Interviewer: The target is a lipoyl-binding domain-containing protein from a candidate division GN15 bacterium.

Target sequence: MAGVEILTSIEDYAVAQMRKAAGISHVRADNTLKAPMPGLVVNIQVRPGDRVSKGQPLIVVEAMKMENIIKAGHAGIVKAIPVRAGASVEKGDTLLEFE

Starting minibinder: SKRHVRVSLRLLLENRGKPAVEIELIVAAYILKQYDFNGNEIDFMINQVKRQVRLVKEGTEESLKEAEEDVREFFKIFDQ

Predicted complex (target, then binder):
């Protein structure tokens, strides 16, 4: 029974890929980087004024016994970083702002 | 929707210990990219799913208990 449900999920993935190809809109650039989960800021790898690339590691947050590398969703220039190493953050808190 | 994502992830985690689970966790994470989660949220989910798979494969009493606790805590983060 679980094997049949798992195969059904894989087929749903194929349908979702076709739907994505047919209807996906481009995600608009967001000027803020938000915490994806609650945690502790461990390390900040950039400074205001830095130019960053899409996918570049920016901030490391410890959550649920793992370090999570928070990456740039788009290229941009860092405007502000309103958190510091050692800060506790909640899901949705702003970690970094882009110009 | 986020409810579909939560149900799919829960089903994969509850079927831990099966040989195909890693492939389905990767597929589930890729499906999650299509629902209102950004790349960093998806990366966190994938990391937690990979950790869950490791704990279940380890199979000790402590690791299985930790896996169950981790699933509950993970659910609290995204079940709002």
């Amino acid at each position: 029974m679980a094997g049949v449900e798992i195969l059904t999920s894989i087929e749903d993935y194929a349908v979702a890929q076709m739907r994505k190809a047919a209807g996906i809109s481009h995600v608009r650039a967001d000027n803020t980087l938000k915490a994806p989960m609650p945690g502790l800021v461990v390390n900040i790898q950039v400074r205001p004024g830095d130019r960053v690339s899409k996918g570049q590691p920016l901030i490391v947050v410890e959550a649920m016994k793992m370090e999570n590398i928070i990456k740039a969703g788009h290229a941009g220039i860092v405007k502000a970083i309103p958190v510091r190493a050692g800060a506790s953050v909640e899901k949705g808190d702003t970690l970094l702002e882009f110009e | 929707s986020k409810r579909h994502v939560r149900v799919s992830l829960r089903l994969l985690l509850e079927n831990r210990g099966k040989p195909a689970v890693e492939i389905e966790l990767i597929v589930a994470a890729y499906i999650l990219k299509q629902y209102d989660f950004n790349g960093n949220e998806i990366d966190f989910m994938i990391n937690q799913v990979k950790r869950q798979v490791r704990l279940v494969k380890e199979g000790t009493e402590e690791s299985l208990k930790e896996a169950e606790e981790d699933v509950r805590e993970f659910f609290k983060i995204f079940d709002q």

Designer: All structures and outcomes here come from a prediction model, and real binding may differ.

Interviewer: The first step is N38D+E41Y. Binder N38, in a loop, has no steady target contact, while E41, in helix 3, lies against target P36 and forms a salt bridge with target K91. Which is predicted to bind more strongly, variant or start?

Designer: The variant, which becomes the parent sequence. Y41 keeps P36 but loses the salt bridge, and D38 makes no lasting contact. The binder shifts, bringing L25, A28 and I42 against target A14, M18 and R19. That added packing may explain the gain, but neither substitution can take sole credit.

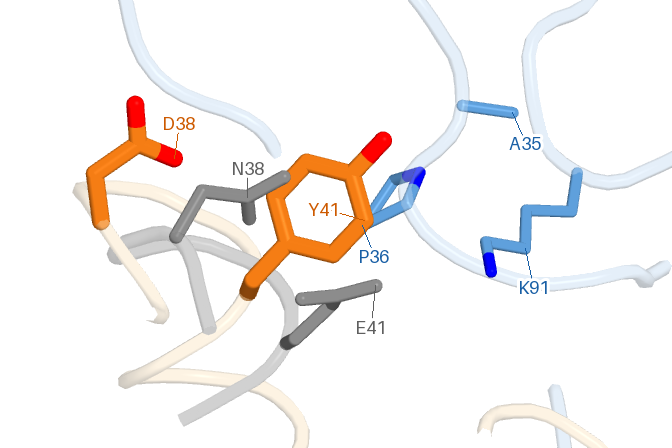
N38D+E41Y near target P36 and K91, with old side chains gray, new ones orange and target residues blue. In every panel, a dashed line is a polar contact in that particular model; only those that persist from model to model count as bonds in the text.

Interviewer: In Y41E+Q48A+E73Q, Y41 rests on target P36, Q48 and E73 touch target M64, and Q48 also hydrogen-bonds to that methionine's backbone. How does predicted affinity change?

Designer: It falls, so the parent sequence stays. E41 regains its salt bridge and Q73 still touches M64, but A48 only grazes target M66. The binder moves and loses its recently gained packing. The missing backbone hydrogen bond is one possible cause.

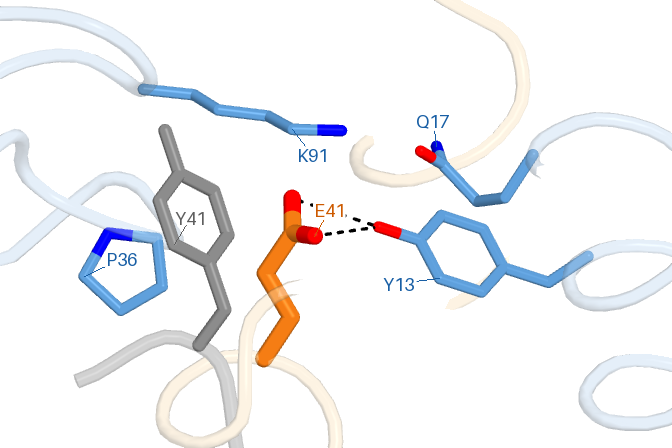
Y41E with target Y13, Q17, P36 and K91.

Interviewer: Take I42E+E58K, both in helix 3. I42 leans on target R19, and E58 has no stable partner on the target. Would you anticipate weaker binding?

Designer: Yes, far weaker binding is anticipated, and the pair is dropped. The model cannot place this variant confidently, so there are no contacts to interpret. Putting a charge where a hydrophobic side chain packed is a plausible cost.

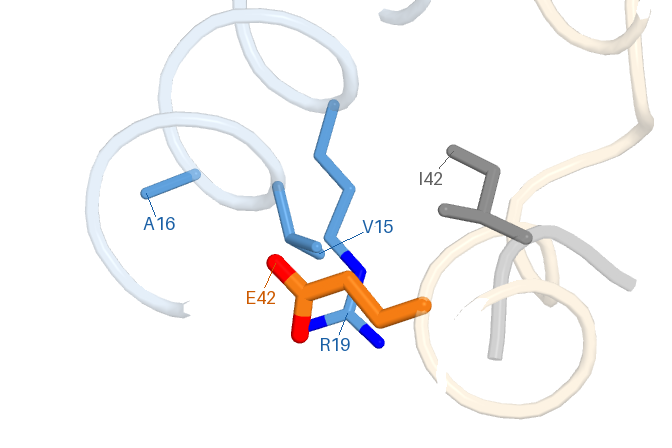
I42E overlaid on the earlier pose, near target V15, A16 and R19.

Interviewer: In Q52F+E73Q, Q52 makes no consistent target contact and E73, in helix 4, touches target M64. Is the predicted effect positive, negative or null?

Designer: Strongly negative, so neither is kept. F52 finds no partner and Q73 stays on M64. The binder shifts away from target A14, M18 and R19, but the local contacts don't explain why.

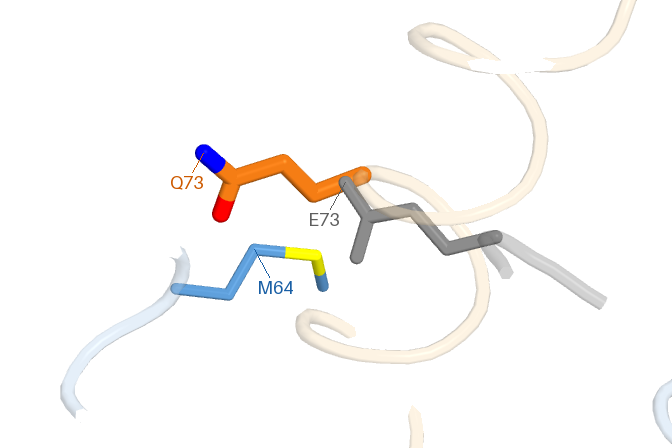
E73Q beside target M64.

Interviewer: Now V21E+I42E+R51Y. V21, in helix 2, touches target I10 and E11, and I42 touches target R19. R51 lies along target K65 and M66, close to the lysine's like charge. Where does the variant stand in predicted binding?

Designer: Far behind the parent sequence, which remains. Y51 keeps M66 and removes the charge clash, and E42 pairs with target K20. But E21 loses its contacts, and helix 2 comes off target A14 and M18. The lost nonpolar packing may outweigh any electrostatic benefit.

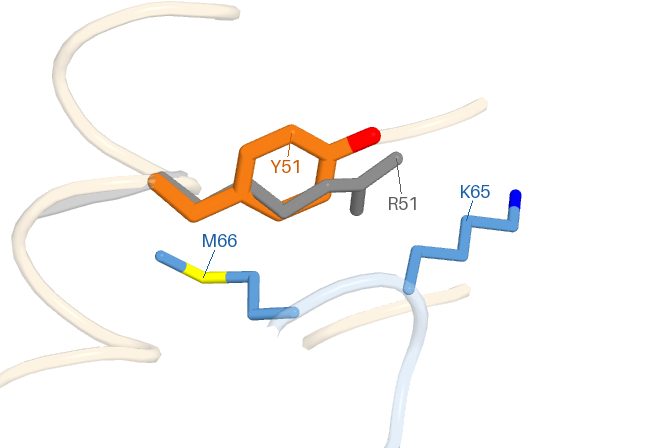
R51Y beside target K65 and M66.

Interviewer: Consider V21Y+I46V+K50H. V21 touches target I10 and E11, I46 sits on target V15, and K50 forms a salt bridge with target E11. How does the prediction rank it against the parent sequence?

Designer: They look equivalent, and it isn't adopted. None of the new residues holds a steady contact, while binder E66 gains a salt bridge to target K65. Either that compensates, or the lost contacts contribute little in this pose.

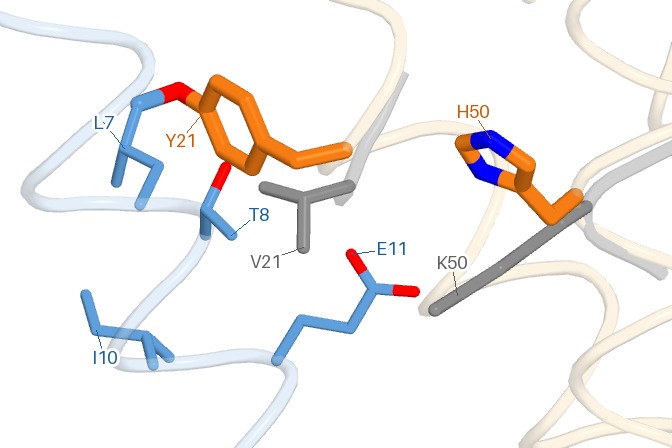
V21Y and K50H near target L7, T8, I10 and E11.

Interviewer: What happens to predicted affinity with R3E+V21K+E58K? Neither R3, in helix 1, nor E58 steadily touches the target, while V21 meets target I10 and E11.

Designer: It rises, giving a new parent sequence. None of the three makes a lasting contact. Binder L25 picks up target E11, and I46 leaves target V15. These contacts hardly explain the gain, although longer-range charge effects might. E58K is evidently tolerable here, which points toward I42E in the earlier pair.

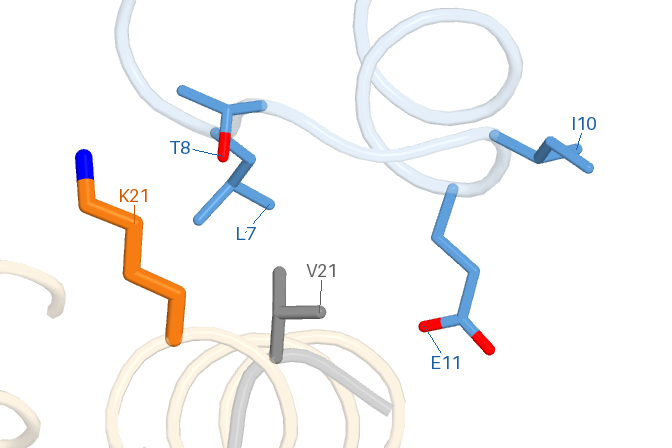
V21K near target L7, T8, I10 and E11.

Interviewer: Try Q48A alone. This helix 3 glutamine packs against target M64 and hydrogen-bonds to its backbone. Should we expect weaker binding?

Designer: Yes, weaker binding is expected, so Q48 stays. Alanine just brushes target M66 and the binder shifts, with F44 gaining target M66 and N68. A methyl group can neither reach as far nor hydrogen-bond, so losing the hold on M64 is the likely cost.

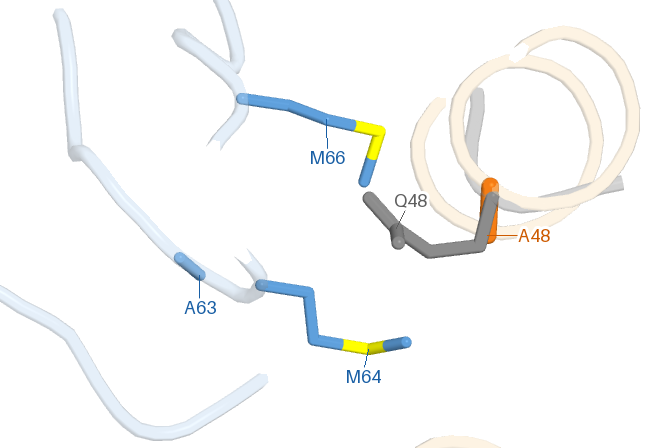
Q48A beside target A63, M64 and M66.

Interviewer: And Y41E alone, with the tyrosine now touching target P36 and K91? Is the modelled effect positive, negative or null?

Designer: Positive, and this becomes the parent sequence. E41 stays on P36 without a steady salt bridge to K91. The binder resettles, with A28 against target I10, and A29 and L32 against target Y13. That helix 2 packing probably supplies the gain. The result also cautions against crediting tyrosine for the first step, although the surrounding sequence has since changed.

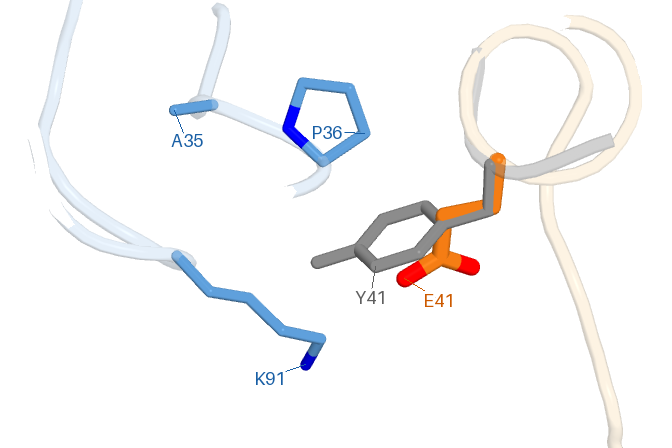
Y41E near target A35, P36 and K91.

Interviewer: E41D+I42V shortens E41, which rests on target P36, and I42, now on target M18. Where does the prediction put it?

Designer: Far behind the parent sequence, so both are left out. D41 only skims P36, and V42 skims target M18 and A21. The binder shifts, and helix 2 loses contacts with target I10 and Y13. Even conservative substitutions may leave too little reach, though their effects can't be separated here.

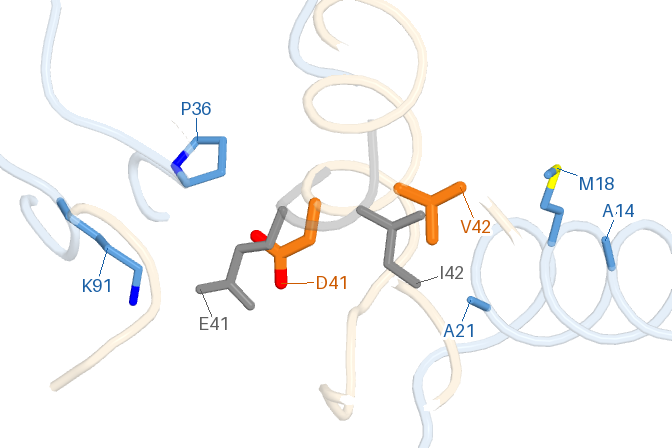
E41D+I42V near target A14, M18, A21, P36 and K91.

Interviewer: In I42Y+I77W, I42 touches target M18, and I77, in helix 4, sits against target M37, P38 and M64. Which is predicted to bind more strongly, variant or parent sequence?

Designer: The parent sequence, by a wide margin, so it stays. Y42 keeps M18, and W77 keeps M37 and P38 but misses M64. The binder moves, losing packing on target I10 and Y13. The bulky rings may keep it from seating as before.

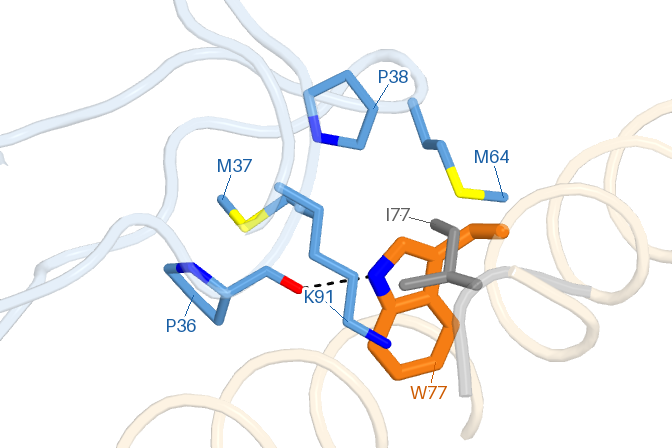
I77W beside target P36, M37, P38, M64 and K91.

Interviewer: Next is F44L+F74W. F44, in helix 3, contacts target M37 and M64, and F74, in helix 4, also meets M64. Describe the change in predicted affinity.

Designer: It falls steeply, and neither is carried forward. W74 still touches M64, but L44 leaves it, lying against target P36, M37 and N68. Phenylalanine's flat face suits flexible methionine side chains, so its loss may matter, though the tryptophan could contribute too.

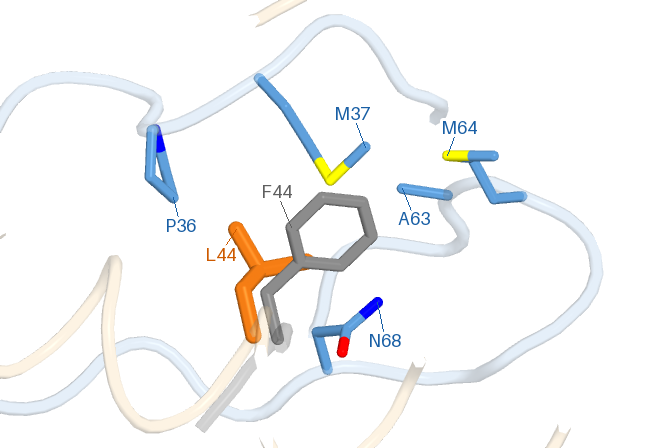
F44L among target P36, M37, A63, M64 and N68.

Interviewer: L25E replaces a helix 2 leucine lying against target I10 and Y13. Would you anticipate poorer binding?

Designer: No, comparable binding is anticipated, and the parent sequence is unchanged. E25 has no steady contact, and binder A28, A29 and I42 lose packing too. The contacts don't explain this tolerance, and it tempers my reading of the Y41E gain: some of that helix 2 packing appears dispensable.

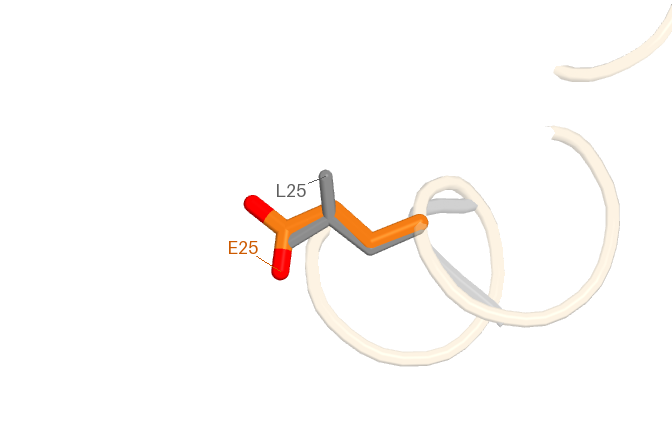
L25E, with no target residue near enough to be drawn.

Interviewer: What about N47R? This helix 3 asparagine touches target M66 and hydrogen-bonds to target N68. Is the computed effect positive, negative or null?

Designer: Negative, so N47 remains. Arginine keeps M66 but hydrogen-bonds to the backbone of target E67 instead. A short, neutral amide probably fits beside this target strand better than a long, charged side chain.

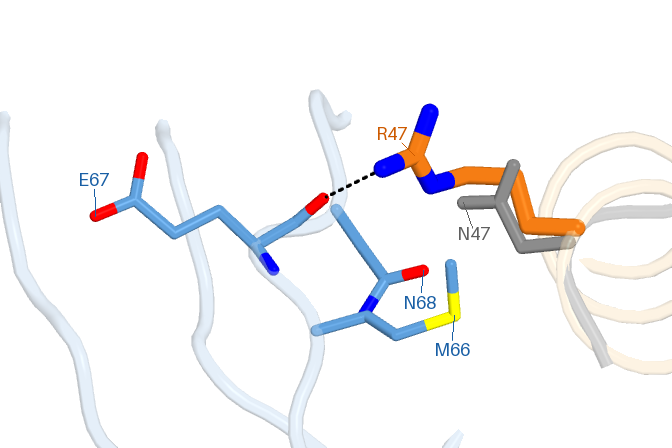
N47R beside target M66, E67 and N68.

Interviewer: In K21R+F44S, K21 scarcely reaches target T8, while F44 lies on target M37 and M64. Where does this stand in predicted binding?

Designer: Behind the parent sequence, and it is set aside. R21 has no stable contact. S44 touches target P36 and M37 and hydrogen-bonds to target N68, but the binder shifts and loses packing on the target's helix. Like leucine, serine misses M64, which may be the shared weakness.

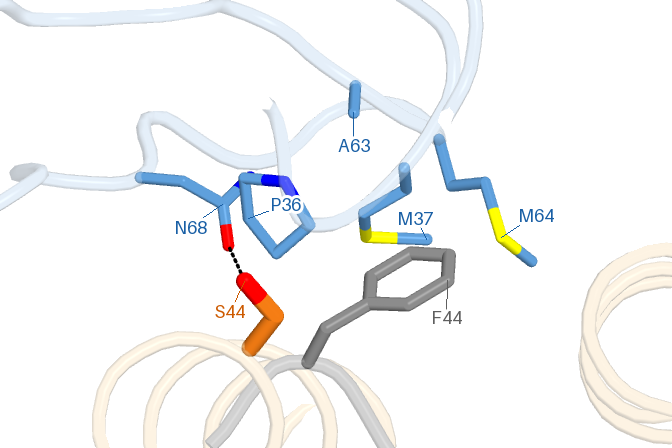
F44S among target P36, M37, A63, M64 and N68.

Interviewer: Take F44L+N47Q+I77E. F44 and I77 both touch target M37 and M64, I77 also meets target P38, and N47 contacts target M66 and N68. How does it rank against the parent sequence?

Designer: The parent sequence is predicted to bind far more strongly and is retained. No reliable pose emerges. A carboxylate should suit that methionine and proline surface poorly, but any of the three could contribute.

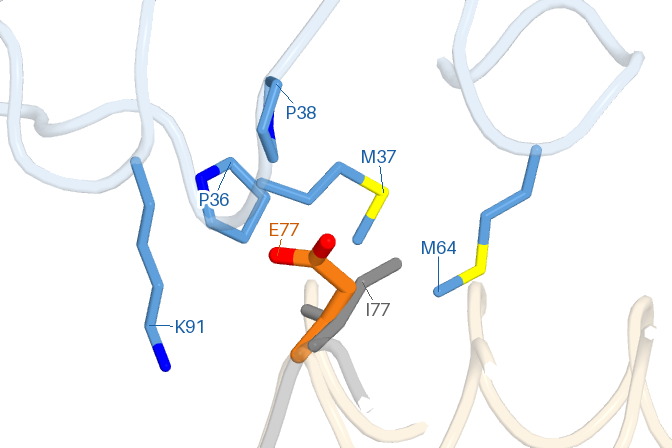
I77E near target P36, M37, P38, M64 and K91.

Interviewer: F44K alone replaces the ring lying against target M37 and M64. What happens to predicted affinity?

Designer: It falls sharply, so F44 stays. The model finds no convincing placement. This isolates position 44: losing the ring and bringing a charge between methionines is probably costly, consistent with the setbacks in every variant lacking this phenylalanine.

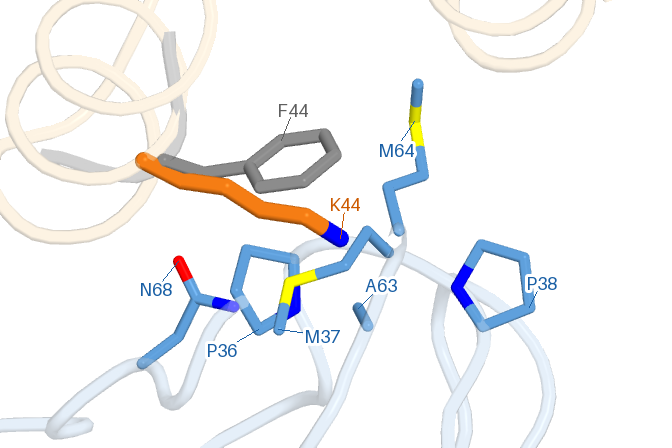
F44K overlaid on the earlier pose, among target P36, M37, P38, A63, M64 and N68.

Interviewer: Which design comes out best overall?

Designer: The one carrying R3E+V21K+N38D+E58K, with position 41 back at glutamate. Its modelled interface is confident, and it is predicted to bind far better than the start. None of those substitutions makes a firm target contact, so their benefit is probably indirect.

Final sequence: SKEHVRVSLRLLLENRGKPAKEIELIVAAYILKQYDFDGNEIDFMINQVKRQVRLVKKGTEESLKEAEEDVREFFKIFDQ

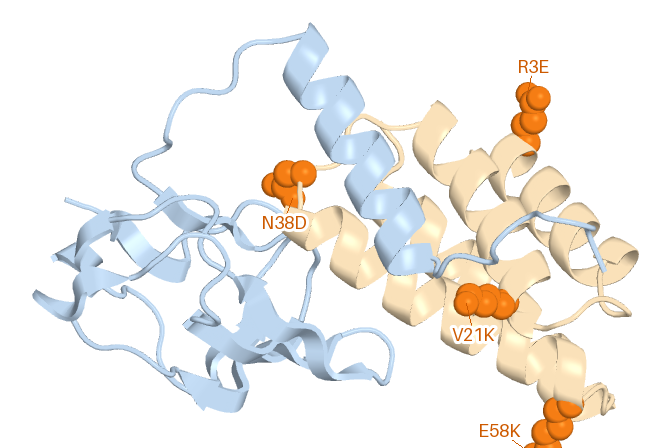
The final complex, with the target pale blue, the binder pale orange and side chains that differ from the start as orange spheres.

Interviewer: What does this target want from a binder?

Designer: The predictions favor nonpolar cover for the target's M37, P38 and M64 loops, supplied by binder F44, I77 and F74. The case for phenylalanine at 44 is firmest, since the other two change only in combinations. Beside them, the predictions prefer glutamine at 48, reaching target M64, and asparagine at 47, hydrogen-bonding to target N68. Glutamate at 41, against target P36, beats tyrosine in the direct comparison.

On the target's helix, binder I42 meets M18, and every variant replacing it does far worse, though always with other substitutions present. Binder helix 2 covers target I10 and Y13, yet position 25 tolerates glutamate. Binder D43, K50 and E66 form salt bridges with target K71, E11 and K65, none tested alone.

The predictions argue against charges facing the methionine patch, alanine at 48 and arginine at 47, and more tentatively against shortening 41 and 42 together or crowding the interface with larger rings.